The target is an Actinomycetes polymerase nucleotidyl transferase domain-containing protein: MSSTYSKRALERVRKHRKEIGDVLAKYGASNPRLFGSVAQGTARPGSDVDILLDLSDGGPGSRLSRLSGIRLELEELLQMPVDVAYDGLLKHGVSASARTQVIAL

The starting binder is an antibody Fv: VH: QVQLVQSGAEVKKPGSSVKVSCKASGYDFDISLISWVRQAPGQGLEYLGIIGLLAGLLNYNEKFKGRVTITADKSTSTAYMELSSLRSEDTAVYYCARIWGAGPNRVSGPDVWGQGTMVTVSS VL: DVVMTQSPLSLPVTLGQPASISCRSSQSLLDDRGETNLYWFQQRPGQSPRRLIYKASNRSSGVPDRFSGSGSGTDFTLKISRVEAEDVGVYYCMQALQLPLTFGQGTKLEIK

Backbone model:
Amino acid sequence: MSSTYSKRALERVRKHRKEIGDVLAKYGASNPRLFGSVAQGTARPGSDVDILLDLSDGGPGSRLSRLSGIRLELEELLQMPVDVAYDGLLKHGVSASARTQVIAL
Amino acid sequence: QVQLVQSGAEVKKPGSSVKVSCKASGYDFDISLISWVRQAPGQGLEYLGIIGLLAGLLNYNEKFKGRVTITADKSTSTAYMELSSLRSEDTAVYYCARIWGAGPNRVSGPDVWGQGTMVTVSS
Amino acid sequence: DVVMTQSPLSLPVTLGQPASISCRSSQSLLDDRGETNLYWFQQRPGQSPRRLIYKASNRSSGVPDRFSGSGSGTDFTLKISRVEAEDVGVYYCMQALQLPLTFGQGTKLEIK
């Protein structure tokens, strides 16, 4: 049974799906997927909305600066705490369960 | 469209109370926070307090502790600020403003403000 | 509480010229995520405040690019590269590192 916060967070993210796509495209990112406690239905108030991305090689700036810019813009868009990761960070066995419990956006 | 619409202007006598409402629309009220800020005529901005329903966050500026009560009603998406034992120094425009946050040590700055409610305290 | 101090408090500017407003905090506004919790607001005459800058240097949606924020730690600056008539109003810095939220005294920008 998903927590109330998880349900609300998911609804807000889905409501803004197109705008999330626009922010990602600005930074050469794509394929947003929710993971972590919101995707698992266990999020509590104050939990980050965790978003997994693909990053193109030709995007503007370093990977870290692009992820930071995306995080800040998505927090402003969603008015919720957000954290972002790109798929390459998760390929080295960091939270294999996080990759299997995603919600595509 | 995200909007915060406040109740109308009030004229009050010293020693009475005022309750200002702030109705939210265009977003999920219960997962965000509402802050209250006032501005005396010709003066700057002063924080009164903040409420977040799902977060269970309730914080008051200690300057006003005991006189300010902040509440919210999820069913009407409305926040309220009540100031008791009014004095002439409480004459101000009272604003509500939307904030998000992860807890008392991680809140955003307000992004959407209500239109303000003038409260005049005079004998 | 974190004390926010602005200077100048009054800023007459010629149209088309730059303007700069300083804000200092009594402690660092940097949080454990590496973000600086400093915000700038504009209040035009008779209006509610409007957020211009979040997290020290990021423009809010719809804010013209002639506005920029900079600074870190305890010293911050809002700059307007070329002042326009619509920029008249009072500008406030604010910290959101901790509650209570605290504001600078305000800077009144006027056209000479």
């Amino acid at each position: 049974m998903s927590s109330t916060y998880s349900k609300r967070a998911l609804e807000r993210v889905r409501k803004h799906r197109k705008e999330i796509g626009d922010v990602l495209a600005k930074y050469g990112a794509s394929n947003p997927r929710l993971f972590g406690s919101v995707a698992q239905g266990t999020a509590r108030p104050g939990s980050d909305v965790d978003i997994l991305l693909d990053l193109s090689d030709g995007g503007p700036g370093s990977r870290l600066s692009r992820l930071s810019g995306i995080r800040l813009e998505l927090e402003e868009l969603l008015q919720m705490p957000v954290d972002v990761a790109y798929d390459g960070l998760l390929k080295h066995g960091v939270s294999a369960s996080a990759r299997t419990q995603v919600i595509a956006l | 469209q995200v909007q915060l619409v406040q109740s109308g202007a009030e004229v009050k006598k010293p020693g009475s109370s005022v309750k200002v409402s702030c109705k939210a629309s265009g977003y999920d009220f219960d997962i965000s926070l509402i802050s209250w800020v006032r501005q005396a005529p010709g003066q700057g901005l002063e924080y009164l307090g903040i409420i977040g329903l799902l977060a269970g966050l309730l914080n008051y500026n200690e300057k006003f502790k005991g006189r300010v009560t902040i509440t919210a009603d999820k069913s009407t998406s409305t926040a309220y600020m009540e100031l008791s034992s009014l004095r002439s120094e409480d004459t101000a425009v009272y604003y509500c403003a939307r904030i998000w946050g992860a807890g008392p040590n991680r809140v955003s700055g307000p992004d959407v403000w209500g239109q303000g409610t003038m409260v005049t305290v005079s004998s | 509480d974190v004390v926010m101090t602005q200077s100048p408090l009054s800023l007459p500017v010629t149209l088309g010229q730059p303007a700069s407003i300083s804000c200092r905090s009594s402690q660092s506004l940097l949080d454990d995520r590496g973000e600086t919790n400093l915000y700038w607001f504009q209040q035009r005459p008779g209006q509610s405040p409007r957020r211009l800058i979040y997290k020290a240097s990021n423009r809010s949606s719809g804010v013209p690019d002639r506005f920029s924020g900079s600074g870190s730690g305890t010293d911050f600056t809002l700059k307007i590269s070329r002042v326009e008539a619509e920029d008249v109003g009072v500008y406030y810095c604010m910290q959101a590192l901790q509650l209570p939220l605290t504001f600078g005294q305000g800077t009144k920008l006027e056209i000479k």

The site on the target includes a basic helical patch (Y5, R8, A9, R12), a helical patch of mixed charge (R71, L72, E75, E76, L78), and loops bearing P45, G46, D48 and Q79 to P81. Numbering is sequential along each chain. Every structure, gain, loss and tie here is computed rather than measured. Each variant makes one swap in the parent, the best design so far.

## Heavy-chain W100I

Is binding lost with heavy-chain W100I? Yes, predicted binding declines sharply. This CDR-H3 tryptophan lies against target E75, Q79, M80 and P81, and with isoleucine the binder cannot be placed reliably. The smaller, branched side chain probably cannot cover the same surface.

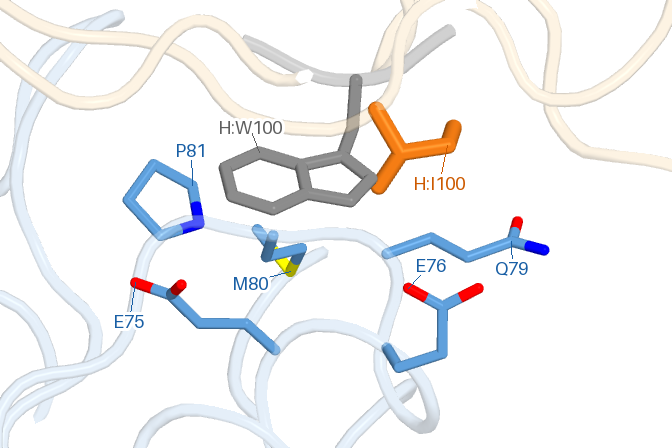
Heavy-chain W100I near target E75, E76 and Q79 to P81, with the old side chain gray, the new one orange and target residues blue. Only one of the repeated predictions is pictured each time, with dashes for its possible hydrogen bonds; the text goes by what most predictions agree on, which may be fewer bonds.

## Heavy-chain L54E

Would a heavy-chain L54E variant lose grip on the target? Yes, its predicted grip loosens greatly. The CDR-H2 leucine touches target P45, while glutamate leaves no dependable binding arrangement. In this parent, a charge may be poorly tolerated beside the nonpolar proline.

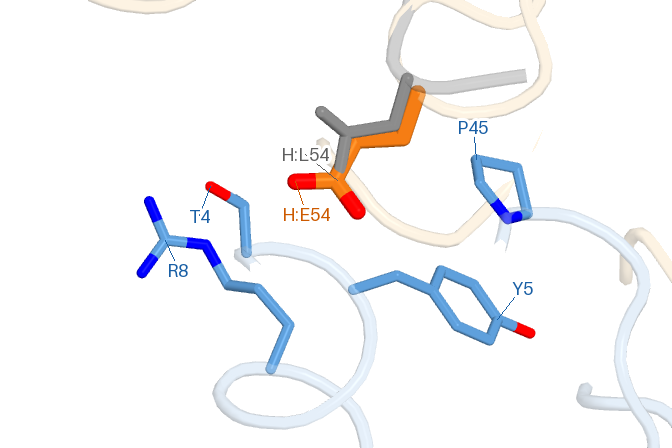
Heavy-chain L54E, overlaid on the parent's pose, with target T4, Y5, R8 and P45.

## Light-chain E35D

Could light-chain E35D weaken the interaction? Unlikely; it is predicted to strengthen it greatly, and this variant becomes the parent. In CDR-L1, aspartate keeps the salt bridge to target R71, stays near the like-charged E75, and stops packing against R71 and L72. A shorter side chain may fit more easily, but the contacts do not explain so large a gain.

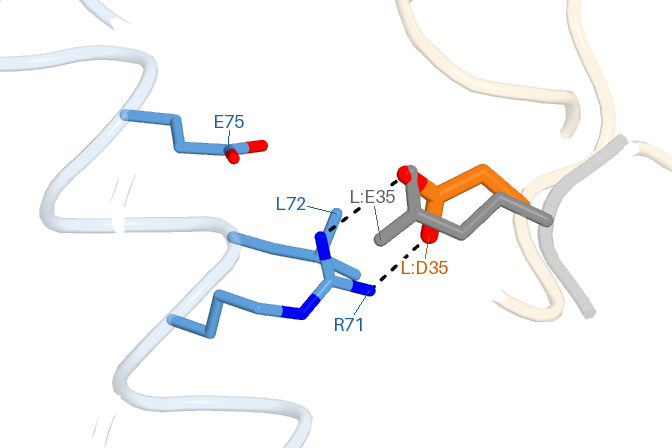
Light-chain E35D with target R71, L72 and E75.

## Heavy-chain I31W

Is binding lost with heavy-chain I31W? No, a gain is predicted, and the swap is kept. The CDR-H1 isoleucine touches target Y5, R8, R12 and M80. Tryptophan retains these, reaches A9 and Q79, and hydrogen bonds to the backbone of L78 and Q79. Heavy-chain W100 also gains a hydrogen bond to target E76. A broad, mostly nonpolar ring seems to fill this space better.

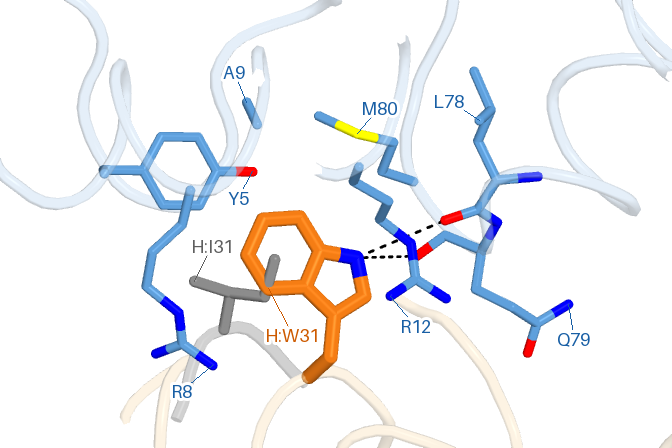
Heavy-chain I31W with target Y5, R8, A9, R12 and L78 to M80.

## Heavy-chain S32E

Would heavy-chain S32E cost the binder grip? Yes, its modelled grip loosens. The CDR-H1 serine only grazes target Q79, whereas glutamate packs against it and forms a salt bridge with R12. However, heavy-chain W31 loses its contacts with target Q79, and heavy-chain W100 its bond to target E76. These losses apparently outweigh the new charge pair.

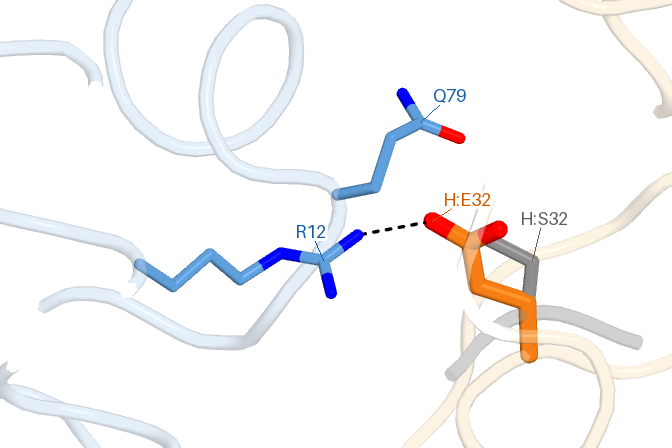
Heavy-chain S32E with target R12 and Q79.

## Heavy-chain W100N

Could heavy-chain W100N weaken the interaction? Yes, it is predicted to. Tryptophan spans target E75, Q79, M80 and P81 and hydrogen bonds to E76, while asparagine touches only Q79. A small amide is probably a poor substitute for the ring's wide face.

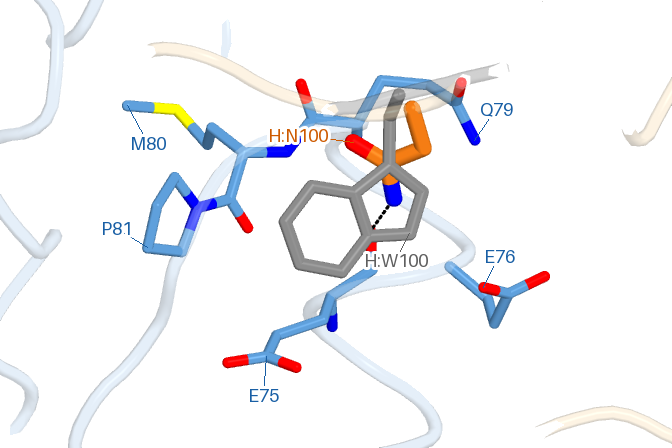
Heavy-chain W100N with target E75, E76 and Q79 to P81.

## Heavy-chain S32L

Is binding lost with heavy-chain S32L? Yes, computed binding declines. Serine brushes target Q79, but leucine finds no lasting contact. Heavy-chain W31 and R106 stop packing against target Q79 and P81 respectively, and heavy-chain W100 loses its bond to target E76. Since charged and nonpolar replacements both fall behind, added bulk may disturb the neighbours.

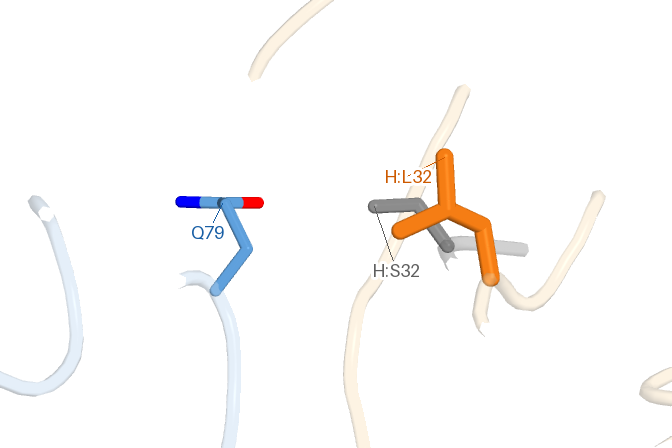
Heavy-chain S32L with target Q79.

## Heavy-chain W31Y

Would a heavy-chain W31Y variant lose grip? Yes, its grip is expected to loosen greatly. Tyrosine still touches target Y5, R12 and M80 and adds a hydrogen bond to Y5, but it loses the packing against R8, A9 and Q79 and the backbone bonds to L78 and Q79. Heavy-chain W100 also loses its bond to target E76. The smaller ring covers less, and its polar hydroxyl may sit awkwardly here.

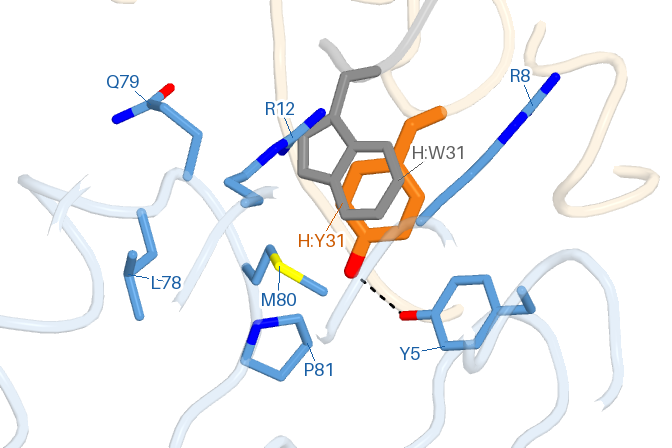
Heavy-chain W31Y with target Y5, R8, R12 and L78 to P81.

## Heavy-chain W100R

Could heavy-chain W100R weaken the interaction? Yes, the prediction is that it does. Arginine forms a salt bridge with target E76, bonds to the backbone of E76 and L77, and still touches Q79. It gives up tryptophan's packing against E75, M80 and P81, suggesting that polar bonds cannot replace the aromatic surface.

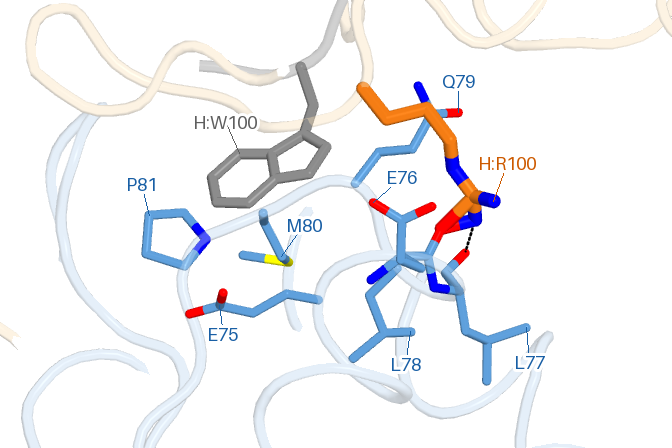
Heavy-chain W100R with target E75 to P81.

## Heavy-chain G101L

Is binding lost with heavy-chain G101L? No, predicted binding improves, and this variant becomes the parent. The CDR-H3 glycine has no persistent contact, whereas leucine rests against target P45 and G46. Nearby contacts rearrange: heavy-chain D111 gains a hydrogen bond to target Q79, heavy-chain W31 stops packing against that residue, and heavy-chain W100 moves its packing from target E75 to E76 while losing its hydrogen bond. The gain plausibly comes from covering the P45 loop with a nonpolar side chain.

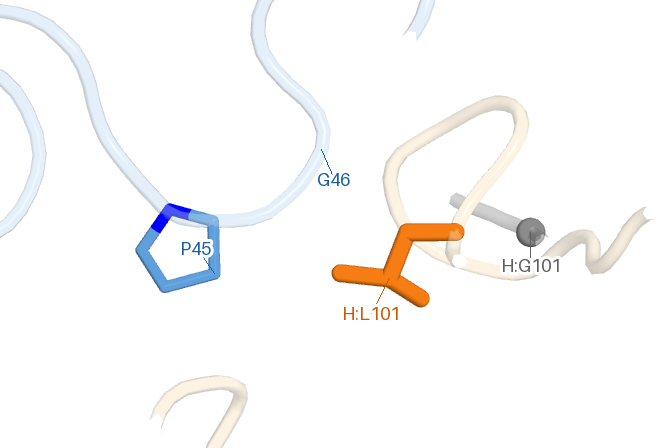
Heavy-chain G101L with target P45 and G46.

## Heavy-chain L54E in the current parent

If the heavy-chain L54E variant were made now, would it lose grip? No, its modelled grip stays about the same, and the parent is retained. Leucine now lies against target Y5 and R8 instead of P45. Glutamate gives up Y5 but forms a salt bridge with R8, while heavy-chain D30 loses its own bridge to that arginine. Having a charged partner may explain why a swap so costly earlier is tolerated here.

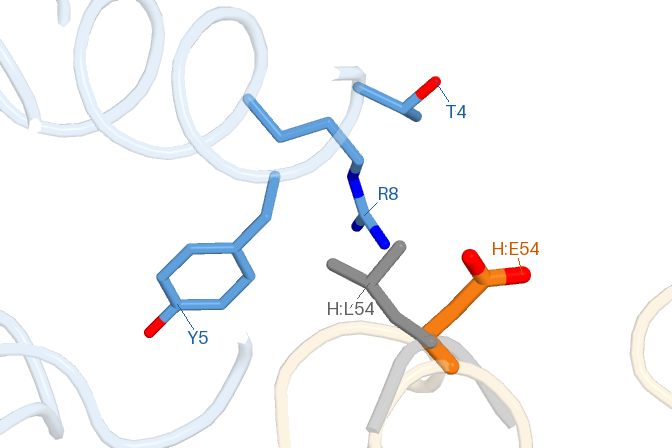
Heavy-chain L54E with target T4, Y5 and R8.

## Light-chain K55W

Could light-chain K55W weaken the interaction? Yes, it is predicted to weaken it severely. The CDR-L2 lysine forms a salt bridge with target E75, despite lying near the positive R71. Tryptophan finds no stable partner, the binder shifts, and heavy-chain contacts with target E76 and Q79 are lost. Removing the charge, adding bulk, or both may unseat the binder.

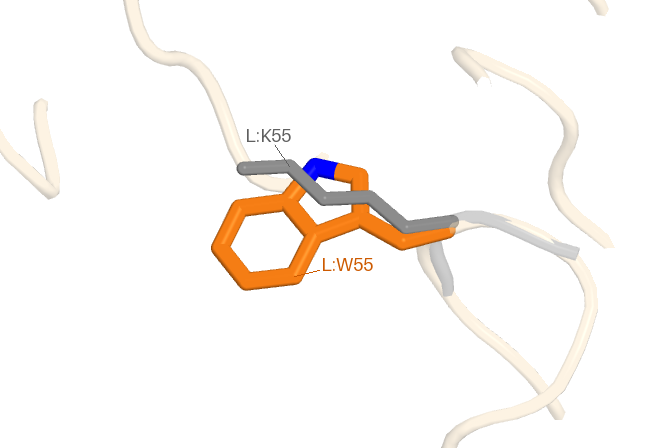
Light-chain K55W, with the parent overlaid on the variant's pose and no target residue near enough to draw.

## Light-chain D35T

Is binding lost with light-chain D35T? No, computed binding is roughly preserved, and the parent keeps aspartate. Threonine replaces the salt bridge to target R71 with a hydrogen bond and removes a negative charge from beside E75. The lost attraction and the relieved repulsion may cancel.

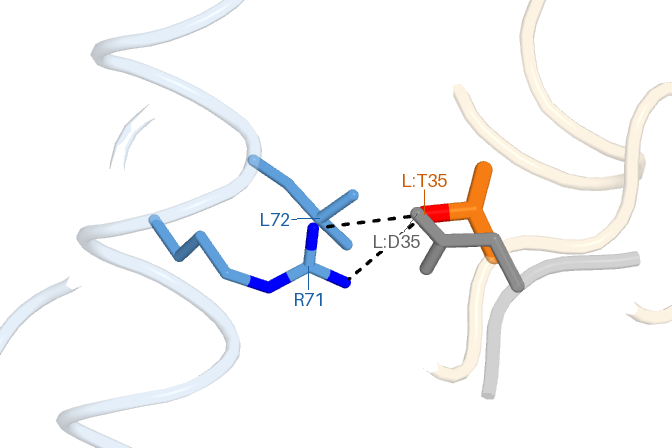
Light-chain D35T with target R71 and L72.

## Heavy-chain A55G

Would a heavy-chain A55G variant lose grip? No, its predicted grip hardly changes, and the swap is not carried forward. In CDR-H2, alanine and glycine both just skim target P45, so the methyl group seems to contribute little.

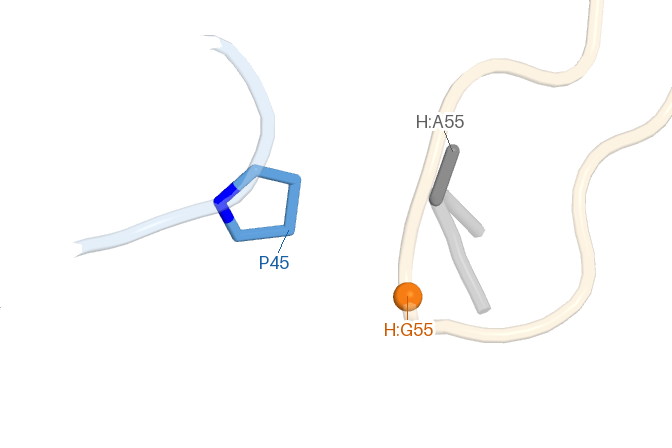
Heavy-chain A55G with target P45.

## Heavy-chain W31F

Could heavy-chain W31F weaken the interaction? Unlikely; it is expected to stay similar, and tryptophan remains. Phenylalanine keeps the packing against target Y5, R8, R12 and M80, but loses A9 and the backbone bonds to L78 and Q79. Those bonds therefore seem dispensable, and tyrosine's poor showing may owe more to its hydroxyl than to its size.

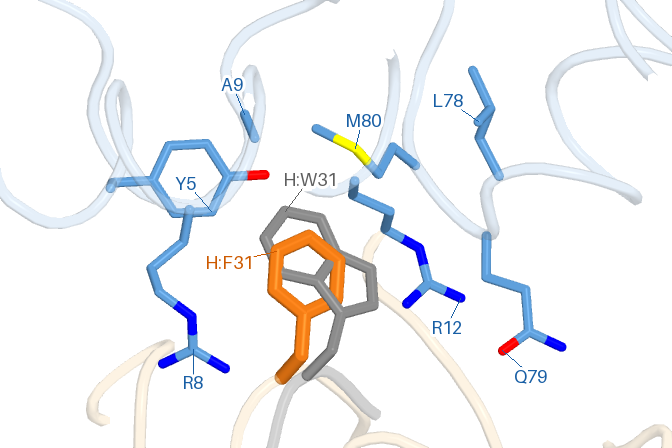
Heavy-chain W31F with target Y5, R8, A9, R12 and L78 to M80.

## The final design

The best design combines light-chain E35D with heavy-chain I31W and G101L, and is predicted to bind far better than the start: VH: QVQLVQSGAEVKKPGSSVKVSCKASGYDFDWSLISWVRQAPGQGLEYLGIIGLLAGLLNYNEKFKGRVTITADKSTSTAYMELSSLRSEDTAVYYCARIWLAGPNRVSGPDVWGQGTMVTVSS VL: DVVMTQSPLSLPVTLGQPASISCRSSQSLLDDRGDTNLYWFQQRPGQSPRRLIYKASNRSSGVPDRFSGSGSGTDFTLKISRVEAEDVGVYYCMQALQLPLTFGQGTKLEIK

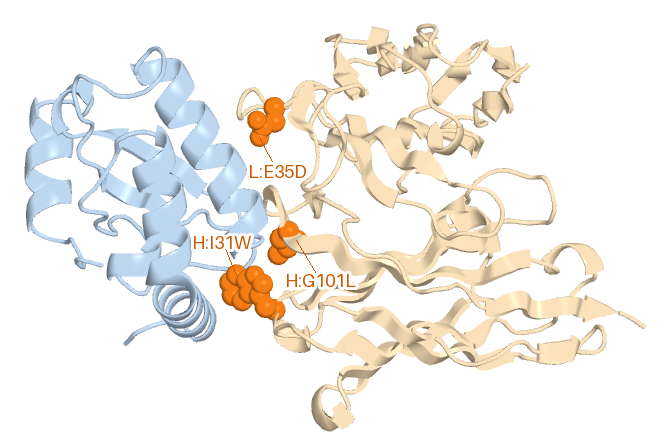
The final complex, with the target pale blue, the binder pale orange and the side chains that differ from the start as orange spheres.

The predictions favor a heavy chain that covers the target with large, mostly nonpolar side chains: tryptophan or phenylalanine at position 31 against target Y5, R8, R12 and M80, tryptophan at 100 against target E76 and Q79, and leucine at 101 against target P45 and G46. On the light chain, they favor a short polar partner for target R71 at position 35, either aspartate or threonine, and lysine at 55 to pair with target E75.

They disfavor tyrosine at heavy-chain 31, bulkier residues in place of heavy-chain S32, nonaromatic replacements for heavy-chain W100, and tryptophan at light-chain 55. Glutamate at heavy-chain 54 is tolerated only in the parent where it pairs with target R8, and none of the swaps that trade packing for a new salt bridge improves predicted binding.